The target is the IprA winged helix-turn-helix domain-containing protein from Serratia.

Target sequence: MDYQIMAAEITLTPLKKNAPALFTQDDKPTEHILALQHALTPFGKKCSFPAGKKIRLFHNGIRHWFLLQSGEMSACRDSDGLKIANFREPSLAGIAETFYPKELLFFLAESPVELLMYQESDVLETLARENLWQSLVYIQAYIIQTLSIRDKLLSGNDTYEIVCNHLHMLMNEKEAFRLSTTVPRYIQQRTQLSRSGIMKILSDLRKGDYITIEKGILYAVNRLPKRY

Starting nanobody binder, numbered sequentially along the chain: QVQLVESGGGLVQAGASLRLSCAASGSISSIRILSMGWYRQAPGKQRELVAAIFPRIGIINYADSVKGRFTISRDRAKNMVYLQMNSLKPEDTAVYYCNFVYISRGEIEESWGQGTQVTVSS

A model of the two together, with the target as the first chain:
């Protein structure tokens, strides 16, 4: 199932006007990512990893970039593993780490993934030779704005608002992924909320028929009350 | 659902020119075209990129082996993509495939033509 089928189930009703703006497939700078992939064709080692595999960009004294060709991944804070971004193919990682080298993140396969792994020097040489710096700016700007949206979903919001935001996010995920995780796990992996706080709010929302959860899986989000 | 039909292949002598054409049909106005390009495959070799246009961002990529000799272009009104191939070499002998990558209903999709044979004799 694709993202657009899930978006079509979320109607343009007044209920959705109170949800935070989310990027769609059309906002992603896919042309820029593909242009880099095409220019990098002489390079790139194909790597396949199962769900659960941790992937780091720096190893053996060499920084790497990767391009996600298939599957879903998360960017996780190195300090506590909190998931700060989810992404699907095509996606590029390594930009910030090359130009400001700090080990702040690791990457986690959420599904089986196929990657192209590049040595940083091959990427930098290609960017210069093909003059693809503008494409890189578009890709990095998109990543920054994705993180800014995440910050908005968490900062200045009370616990109830954070849970509601994540219910909307989960309904916008690809169906296969949504069916692979429980609602409390999804929220707990992406926020600093306690499990007990999450469970109480979900229980109250379920009792009021604002959401449909079966065996922990989210099937529907109806109009959510503004206040708890 | 984009369908692609190549034409313009044939047998030519080294140093000659050919122009390949790719006609696109289907629901072109309802999709976002990400890239339009040409690939080639020689016998016993992997299919390789020759040239690509990214029309919405204005980037054109060429393989190193064809830079300066081949030119990719398009006619937006006619939904045509062209590959002008000059100074052809025997090494350019291959089946040439037209390729579109596009977003349709929120999904990235890819279409390939049937291929057209280009043979360059010495």
């Amino acid at each position: 199932m694709d993202y657009q089928i899930m978006a079509a189930e979320i109607t343009l009703t007044p209920l959705k006007k109170n949800a935070p703006a989310l990027f769609t497939q059309d906002d992603k700078p896919t042309e820029h990512i593909l242009a880099l992939q095409h220019a990098l064709t002489p390079f790139g080692k194909k790597c396949s990893f199962p769900a659960g595999k941790k992937i780091r960009l720096f190893h053996n004294g060499i920084r790497h970039w990767f391009l996600l060709q298939s599957g879903e991944m998360s960017a996780c804070r190195d300090s506590d593993g909190l998931k700060i971004a989810n992404f699907r193919e095509p996606s590029l990682a390594g930009i910030a780490e090359t130009f400001y080298p700090k080990e702040l993140l690791f990457f986690l396969a959420e599904s089986p993934v196929e990657l192209l792994m590049y040595q940083e020097s091959d990427v930098l040489e290609t960017l210069a030779r093909e003059n693809l710096w503008q494409s890189l700016v578009y890709i990095q700007a998109y990543i920054i704005q994705t993180l800014s949206i995440r910050d908005k979903l968490l900062s200045g919001n009370d616990t109830y608002e954070i849970v509601c935001n994540h219910l909307h996010m989960l309904m916008n995920e690809k169906e296969a992924f949504r069916l692979s995780t429980t609602v409390p796990r999804y929220i707990q992996q992406r926020t600093q909320l306690s499990r007990s706080g999450i469970m109480k709010i979900l229980s109250d929302l379920r009792k009021g028929d604002y959401i449909t959860i079966e065996k922990g899986i989210l099937y529907a989000v109806n109009r959510l009350p503004k206040r708890y | 659902q984009v369908q692609l039909v190549e034409s313009g292949g044939g047998l030519v002598q080294a140093g000659a020119s050919l122009r390949l054409s790719c006609a696109a049909s289907g629901s072109i106005s309802s999709i976002r075209i990400l890239s339009m390009g040409w690939y080639r495959q020689a016998p016993g070799k992997q299919r390789e990129l020759v040239a690509a246009i990214f029309p919405r961002i204005g980037i054109i990529n060429y393989a190193d082996s064809v830079k300066g000799r081949f030119t990719i272009s398009r006619d937006r009104a006619k939904n045509m993509v062209y590959l002008q191939m000059n100074s052809l070499k025997p090494e350019d002998t291959a089946v040439y495939y037209c390729n579109f990558v596009y977003i349709s209903r929120g999904e990235i999709e890819e279409s390939w033509g049937q291929g057209t044979q280009v043979t360059v004799s010495s």

All structures and binding effects described here are computed predictions, and however plausible they seem, none has been measured.

Problem: What happens when the binder's Ile57 to Glu in CDR2 is combined with Ile103 to Ser in CDR3?

Solution: The variant is predicted to bind far worse than the parent sequence. Ile57 lay against the target's Glu31 and His32, while Ile103 only grazed Gln25 and Asp26. The variant cannot be placed reliably. Putting a carboxylate beside the target's Glu31 may cause repulsion, though either edit could be responsible.

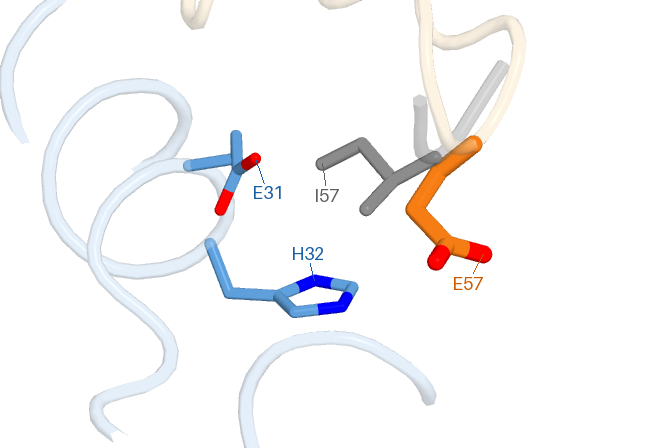
Ile57 to Glu, laid onto the parent's pose near Glu31 and His32, with the old side chain gray, the new one orange and target residues blue. These views use one predicted model apiece and draw its polar contacts as dashes; the discussion ignores those that don't recur across predictions.

Problem: How does the binder fare with two CDR2 edits, Ala52 to Gly and Ile59 to Thr?

Solution: By the score it is far inferior, and its pose becomes uncertain. Ile59 covered the target's Ala35, and Ala52 just reached His38. Both edits remove nonpolar surface, which plausibly weakens the fit along this helix.

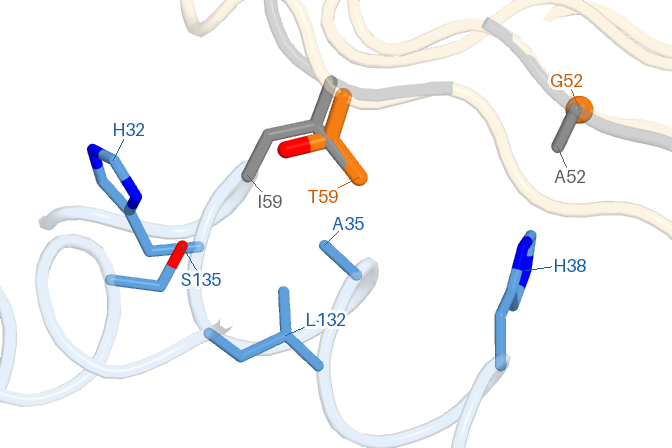
Ile59 to Thr and Ala52 to Gly, with target His32, Ala35, His38, Leu132 and Ser135.

Problem: What comes of pairing Ile57 to Val with Ile108 to Met in CDR3?

Solution: The pair is predicted to bind worse. Valine shortens the side chain that met the target's Glu31 and His32, and flexible methionine replaces the isoleucine resting on its Pro90. No dependable pose emerges to show which change matters.

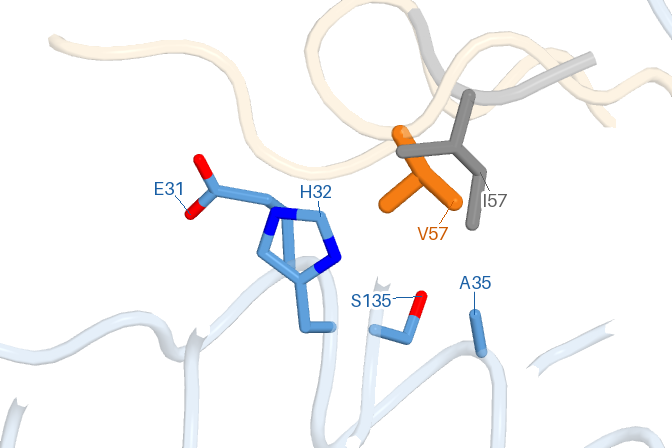
Ile57 to Val, with target Glu31, His32, Ala35 and Ser135.

Problem: What does Asn61 to Ser, in the binder's CDR2, do?

Solution: This edit is superior by the score and enters the parent sequence. Asn61 brushed the target's Ala35, His38 and Ala39, whereas serine makes no lasting contact. A smaller residue may let the helix settle more easily, but no new interaction explains the gain.

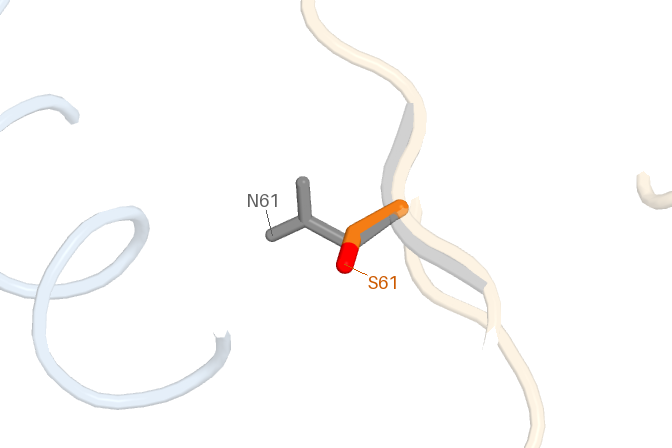
Asn61 to Ser, with the old binder laid onto the new pose and no target residue close enough to draw.

Problem: What if the binder takes Ile57 to Val alone?

Solution: It is predicted to bind far worse and has no trustworthy pose. Valine is only one methylene smaller, so isoleucine's full reach toward the target's Glu31 and His32 appears important. This could also account for both earlier losses involving position 57.

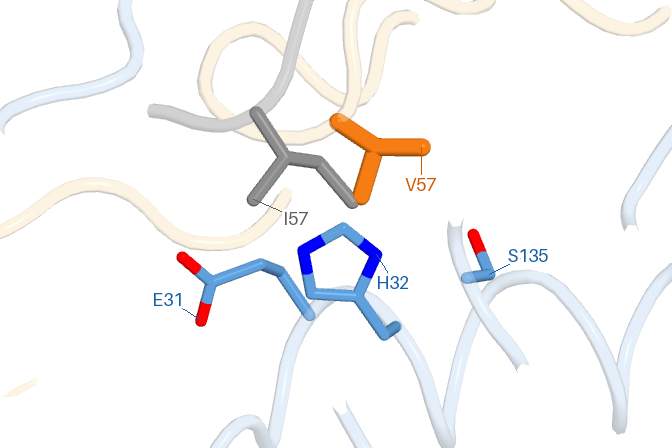
Ile57 to Val, with target Glu31, His32 and Ser135.

Problem: How do Arg32 to Tyr in CDR1 and Ile60 to Lys in CDR2 affect the binder?

Solution: Together they are far inferior by the score, leaving its placement unresolved. Arg32 formed a salt bridge with the target's Glu31 and hydrogen bonds to the backbone of Asp26 and Lys28. Neutral tyrosine cannot reproduce that network. Since Ile60 had no regular contact, the arginine is the likelier cause.

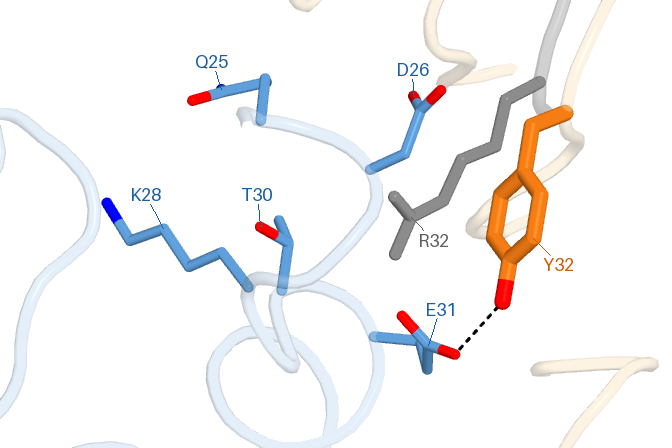
Arg32 to Tyr, with target Gln25, Asp26, Lys28, Thr30 and Glu31.

Problem: What is the effect of Leu34 to Tyr in the binder's CDR1?

Solution: The tyrosine variant is predicted to bind worse. Leucine nestled against the target's Thr30, Glu31 and Leu34, and tyrosine keeps only the first two. The binder shifts, bringing its Ile103 onto the target's Asp26 and its Ile108 onto Gln25, but Arg32 loses its bond to the target's Lys28 backbone. The ring seems too bulky for the original fit.

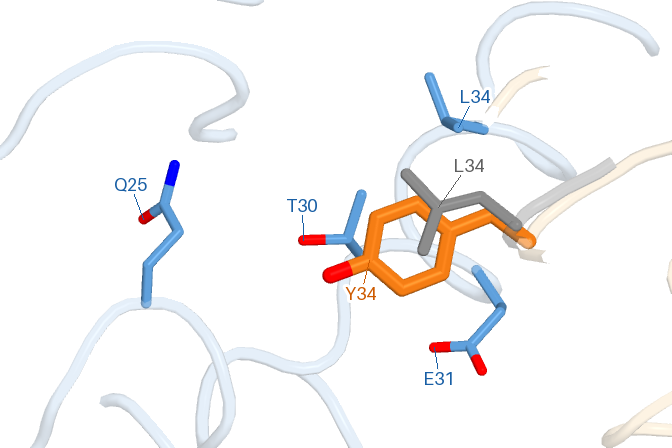
Binder Leu34 to Tyr, with target Gln25, Thr30, Glu31 and Leu34.

Problem: Where do the neighboring CDR2 edits Phe54 to Leu and Pro55 to Lys lead?

Solution: They give a design that is inferior by the score. Leucine retains phenylalanine's contacts with the target's Glu31, Leu34, Ala35 and His38, and Lys55 adds a backbone hydrogen bond to Glu31. The binder's Ser61, Val101 and Ile103 also gain contacts. However, Arg32 loses its Glu31 salt bridge and Lys28 bond, and the two chains' Leu34 residues separate. Removing proline may loosen the loop, although neither edit is tested alone.

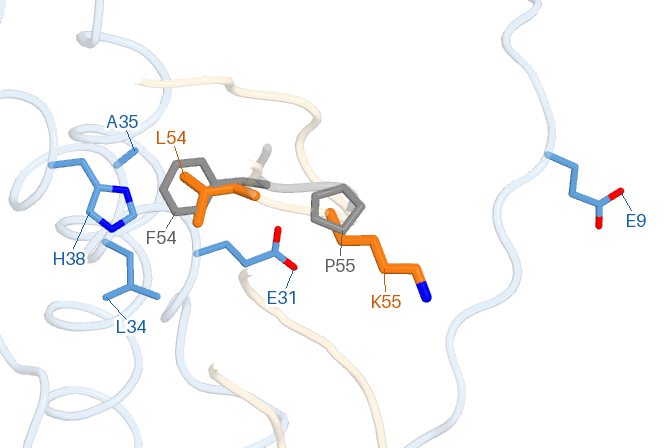
Phe54 to Leu and Pro55 to Lys, with target Glu9, Glu31, Leu34, Ala35 and His38.

Problem: How does the binder respond to Gly106 to Thr in CDR3?

Solution: It is about level by the score, so the parent sequence stays. The pose moves, and this residue's backbone hydrogen bond switches from the target's Arg88 to Gln25. One bond may simply compensate for the other.

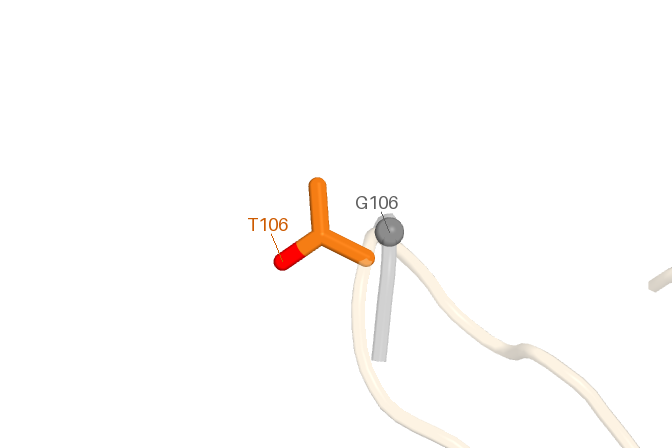
Gly106 to Thr, with no target residue close enough to draw.

Problem: What follows from Gly58 to Tyr in CDR2 together with Val101 to Glu in CDR3?

Solution: This combination is predicted to bind far worse. Position 58 engages the target neither before nor after. Val101 skimmed the target's Leu34, and glutamate skims both Leu34 and His38. These contacts explain little, but a charge beside leucine could be costly, as could losing glycine's backbone freedom.

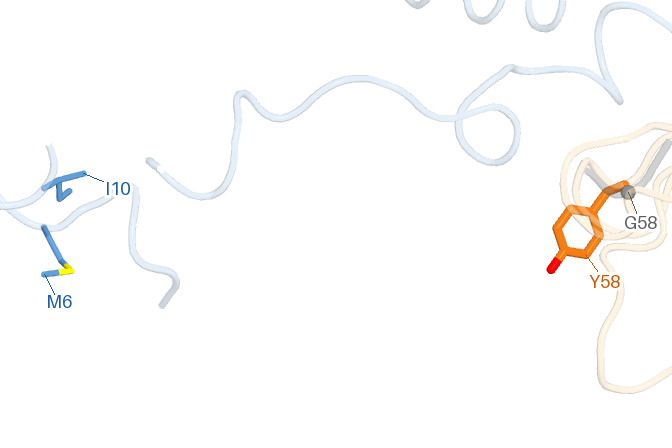
Gly58 to Tyr, with target Met6 and Ile10.

Problem: What do Arg32 to His and Ile60 to Val do to the binder?

Solution: The result is inferior by the score. Histidine hydrogen-bonds to the target's Asp26 and Glu31, but lacks arginine's salt bridge and its bond to Lys28. The binder's Arg56 also loses its Glu31 salt bridge, and the Leu34 pair parts. Position 60 remains uninvolved, suggesting that a shorter, mostly neutral side chain serves poorly at 32.

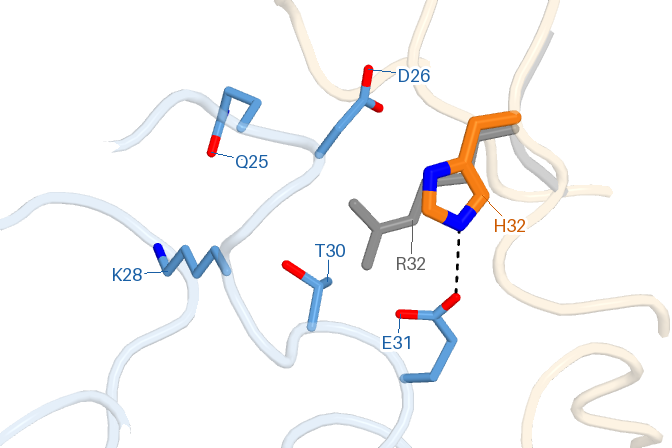
Arg32 to His, with target Gln25, Asp26, Lys28, Thr30 and Glu31.

Problem: How does the binder do with Ala52 to Thr and Gly58 to Met?

Solution: It is predicted to bind far worse. Threonine turns a faint touch on the target's His38 into close packing and a hydrogen bond, while Arg32 loses its bond to the target's Lys28. Met58 finds no partner. Both trials replacing Gly58 suffer heavily, hinting that the loop needs glycine, though each includes another edit.

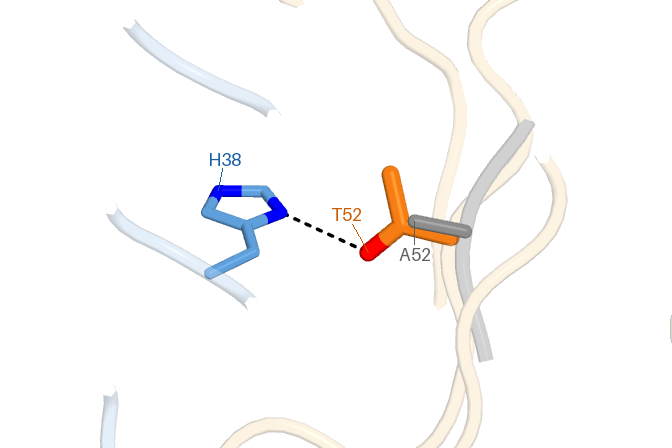
Ala52 to Thr, with target His38.

Problem: What results from Ile31 to Val in CDR1 plus Ile103 to Leu in CDR3?

Solution: The pair is predicted to bind better, and both edits join the parent sequence. Leu103 sits firmly against the target's Asp26, which isoleucine only grazed, although the binder's Arg56 loses its salt bridge to Glu31. Position 31 has no persistent contact either way. Leucine's different branching may fit better, but its contribution is not isolated.

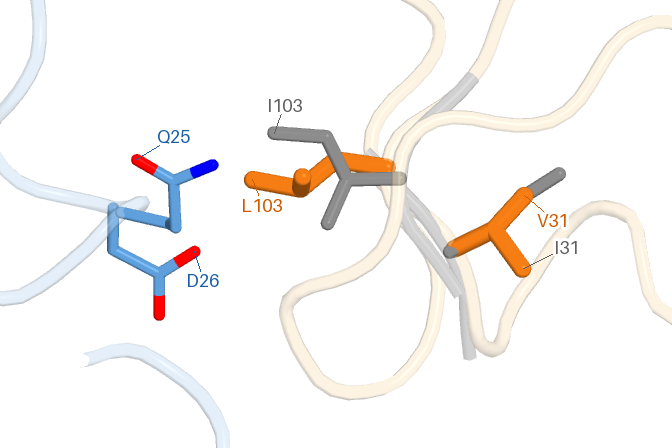
Ile103 to Leu and Ile31 to Val, with target Gln25 and Asp26.

Problem: What happens with the binder's Leu34 to Gly and Ser61 to Asp?

Solution: By the score the variant is far inferior, and no convincing pose remains. Glycine removes the side chain that met the target's Thr30, Glu31 and Leu34, probably leaving a gap. Aspartate adds a charge where serine lightly touched His38, which may also contribute.

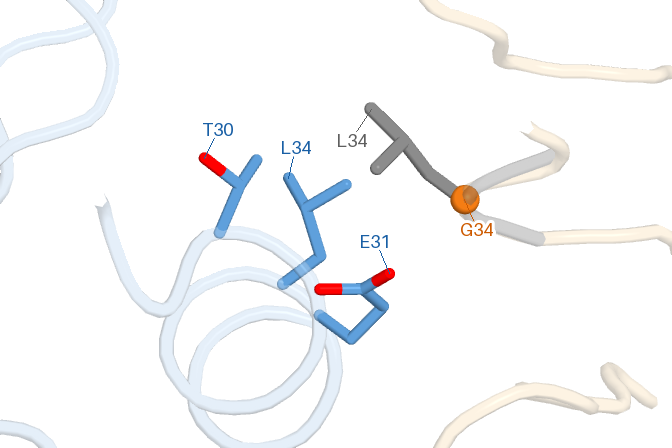
Binder Leu34 to Gly, laid onto the parent's pose, with target Thr30, Glu31 and Leu34.

Problem: How does Phe54 to Ile fare alongside Gly106 to Lys?

Solution: This design is superior by the score and becomes the parent sequence. Phe54 here contacted the target's Leu34, Ala35 and His38, and isoleucine reaches Glu31 too. The binder's Ala52 closes onto His38 and its Arg56 onto Glu31, although the Leu34 pair separates. Gly106 only brushed the target's Gln25, and lysine brushes Thr24, Gln25 and Arg88. A compact residue at 54 may draw CDR2 closer, but the credit cannot be divided.

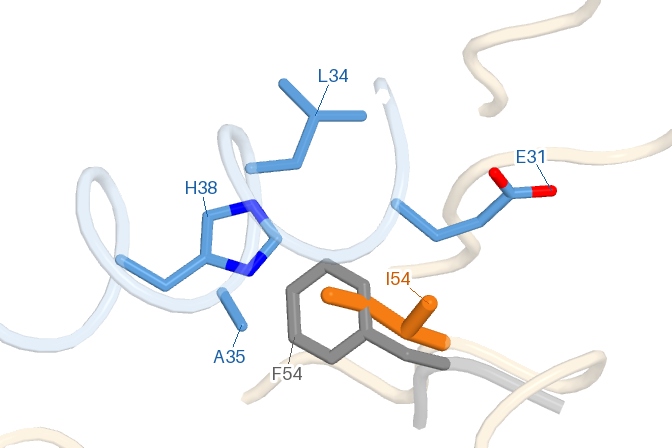
Phe54 to Ile, with target Glu31, Leu34, Ala35 and His38.

Problem: What does the single edit Arg32 to Ser do?

Solution: The binder is predicted to bind worse. Serine loses both the salt bridge to the target's Glu31 and the bond to its Asp26 backbone. New contacts from the binder's Val101 to the target's Leu34, and from Ile108 to Thr30, do not compensate. Arginine's length and charge appear to matter, consistent with the tyrosine and histidine trials.

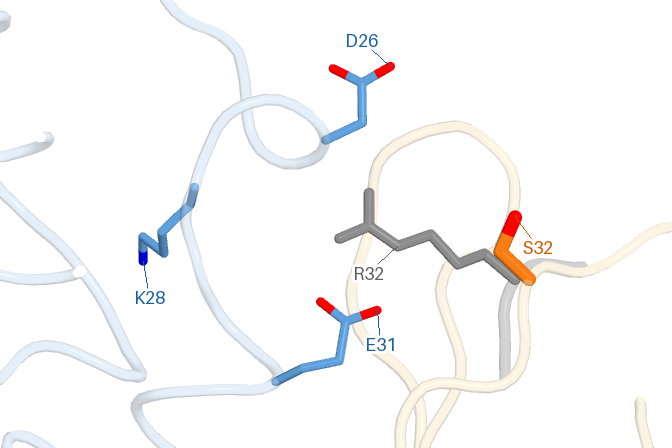
Arg32 to Ser, with target Asp26, Lys28 and Glu31.

The best design carries Ile31 to Val, Phe54 to Ile, Asn61 to Ser, Ile103 to Leu and Gly106 to Lys. It has a confidently modelled interface and is predicted to bind far better than the start.

Final sequence: QVQLVESGGGLVQAGASLRLSCAASGSISSVRILSMGWYRQAPGKQRELVAAIIPRIGIISYADSVKGRFTISRDRAKNMVYLQMNSLKPEDTAVYYCNFVYLSRKEIEESWGQGTQVTVSS

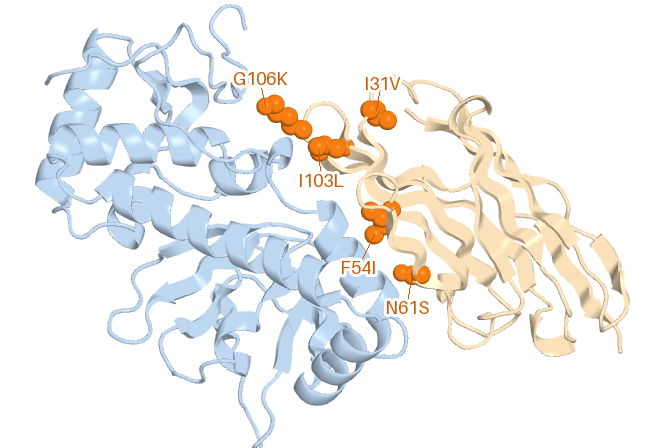
The final complex, with the target pale blue, the binder pale orange and side chains that differ from the start as orange spheres.

The predictions favor a binder that covers the target's helix from Thr30 to His38 with closely fitted nonpolar side chains and offers positive charge to its Glu31. Binder Arg32 bridges to Glu31 and bonds to the Asp26 backbone, and Arg56 also bridges to Glu31 in the final design. The binder's Leu34, Ile54, Ile57 and Ile59 line the helix, with Leu49 and Ala52 against His38.

At the edges, binder Leu103 meets the target's Gln25 and Asp26, Ile108 meets Pro90, and Lys67 pairs with Glu130. Small serine is favored over asparagine at binder position 61, while 106 appears tolerant.

The predictions argue most directly against replacing the binder's Arg32, shortening Ile57 or putting tyrosine at 34. Paired edits also suggest keeping Pro55 and Gly58, avoiding glycine at 34, and keeping acidic side chains away from binder positions 57, 61 and 101.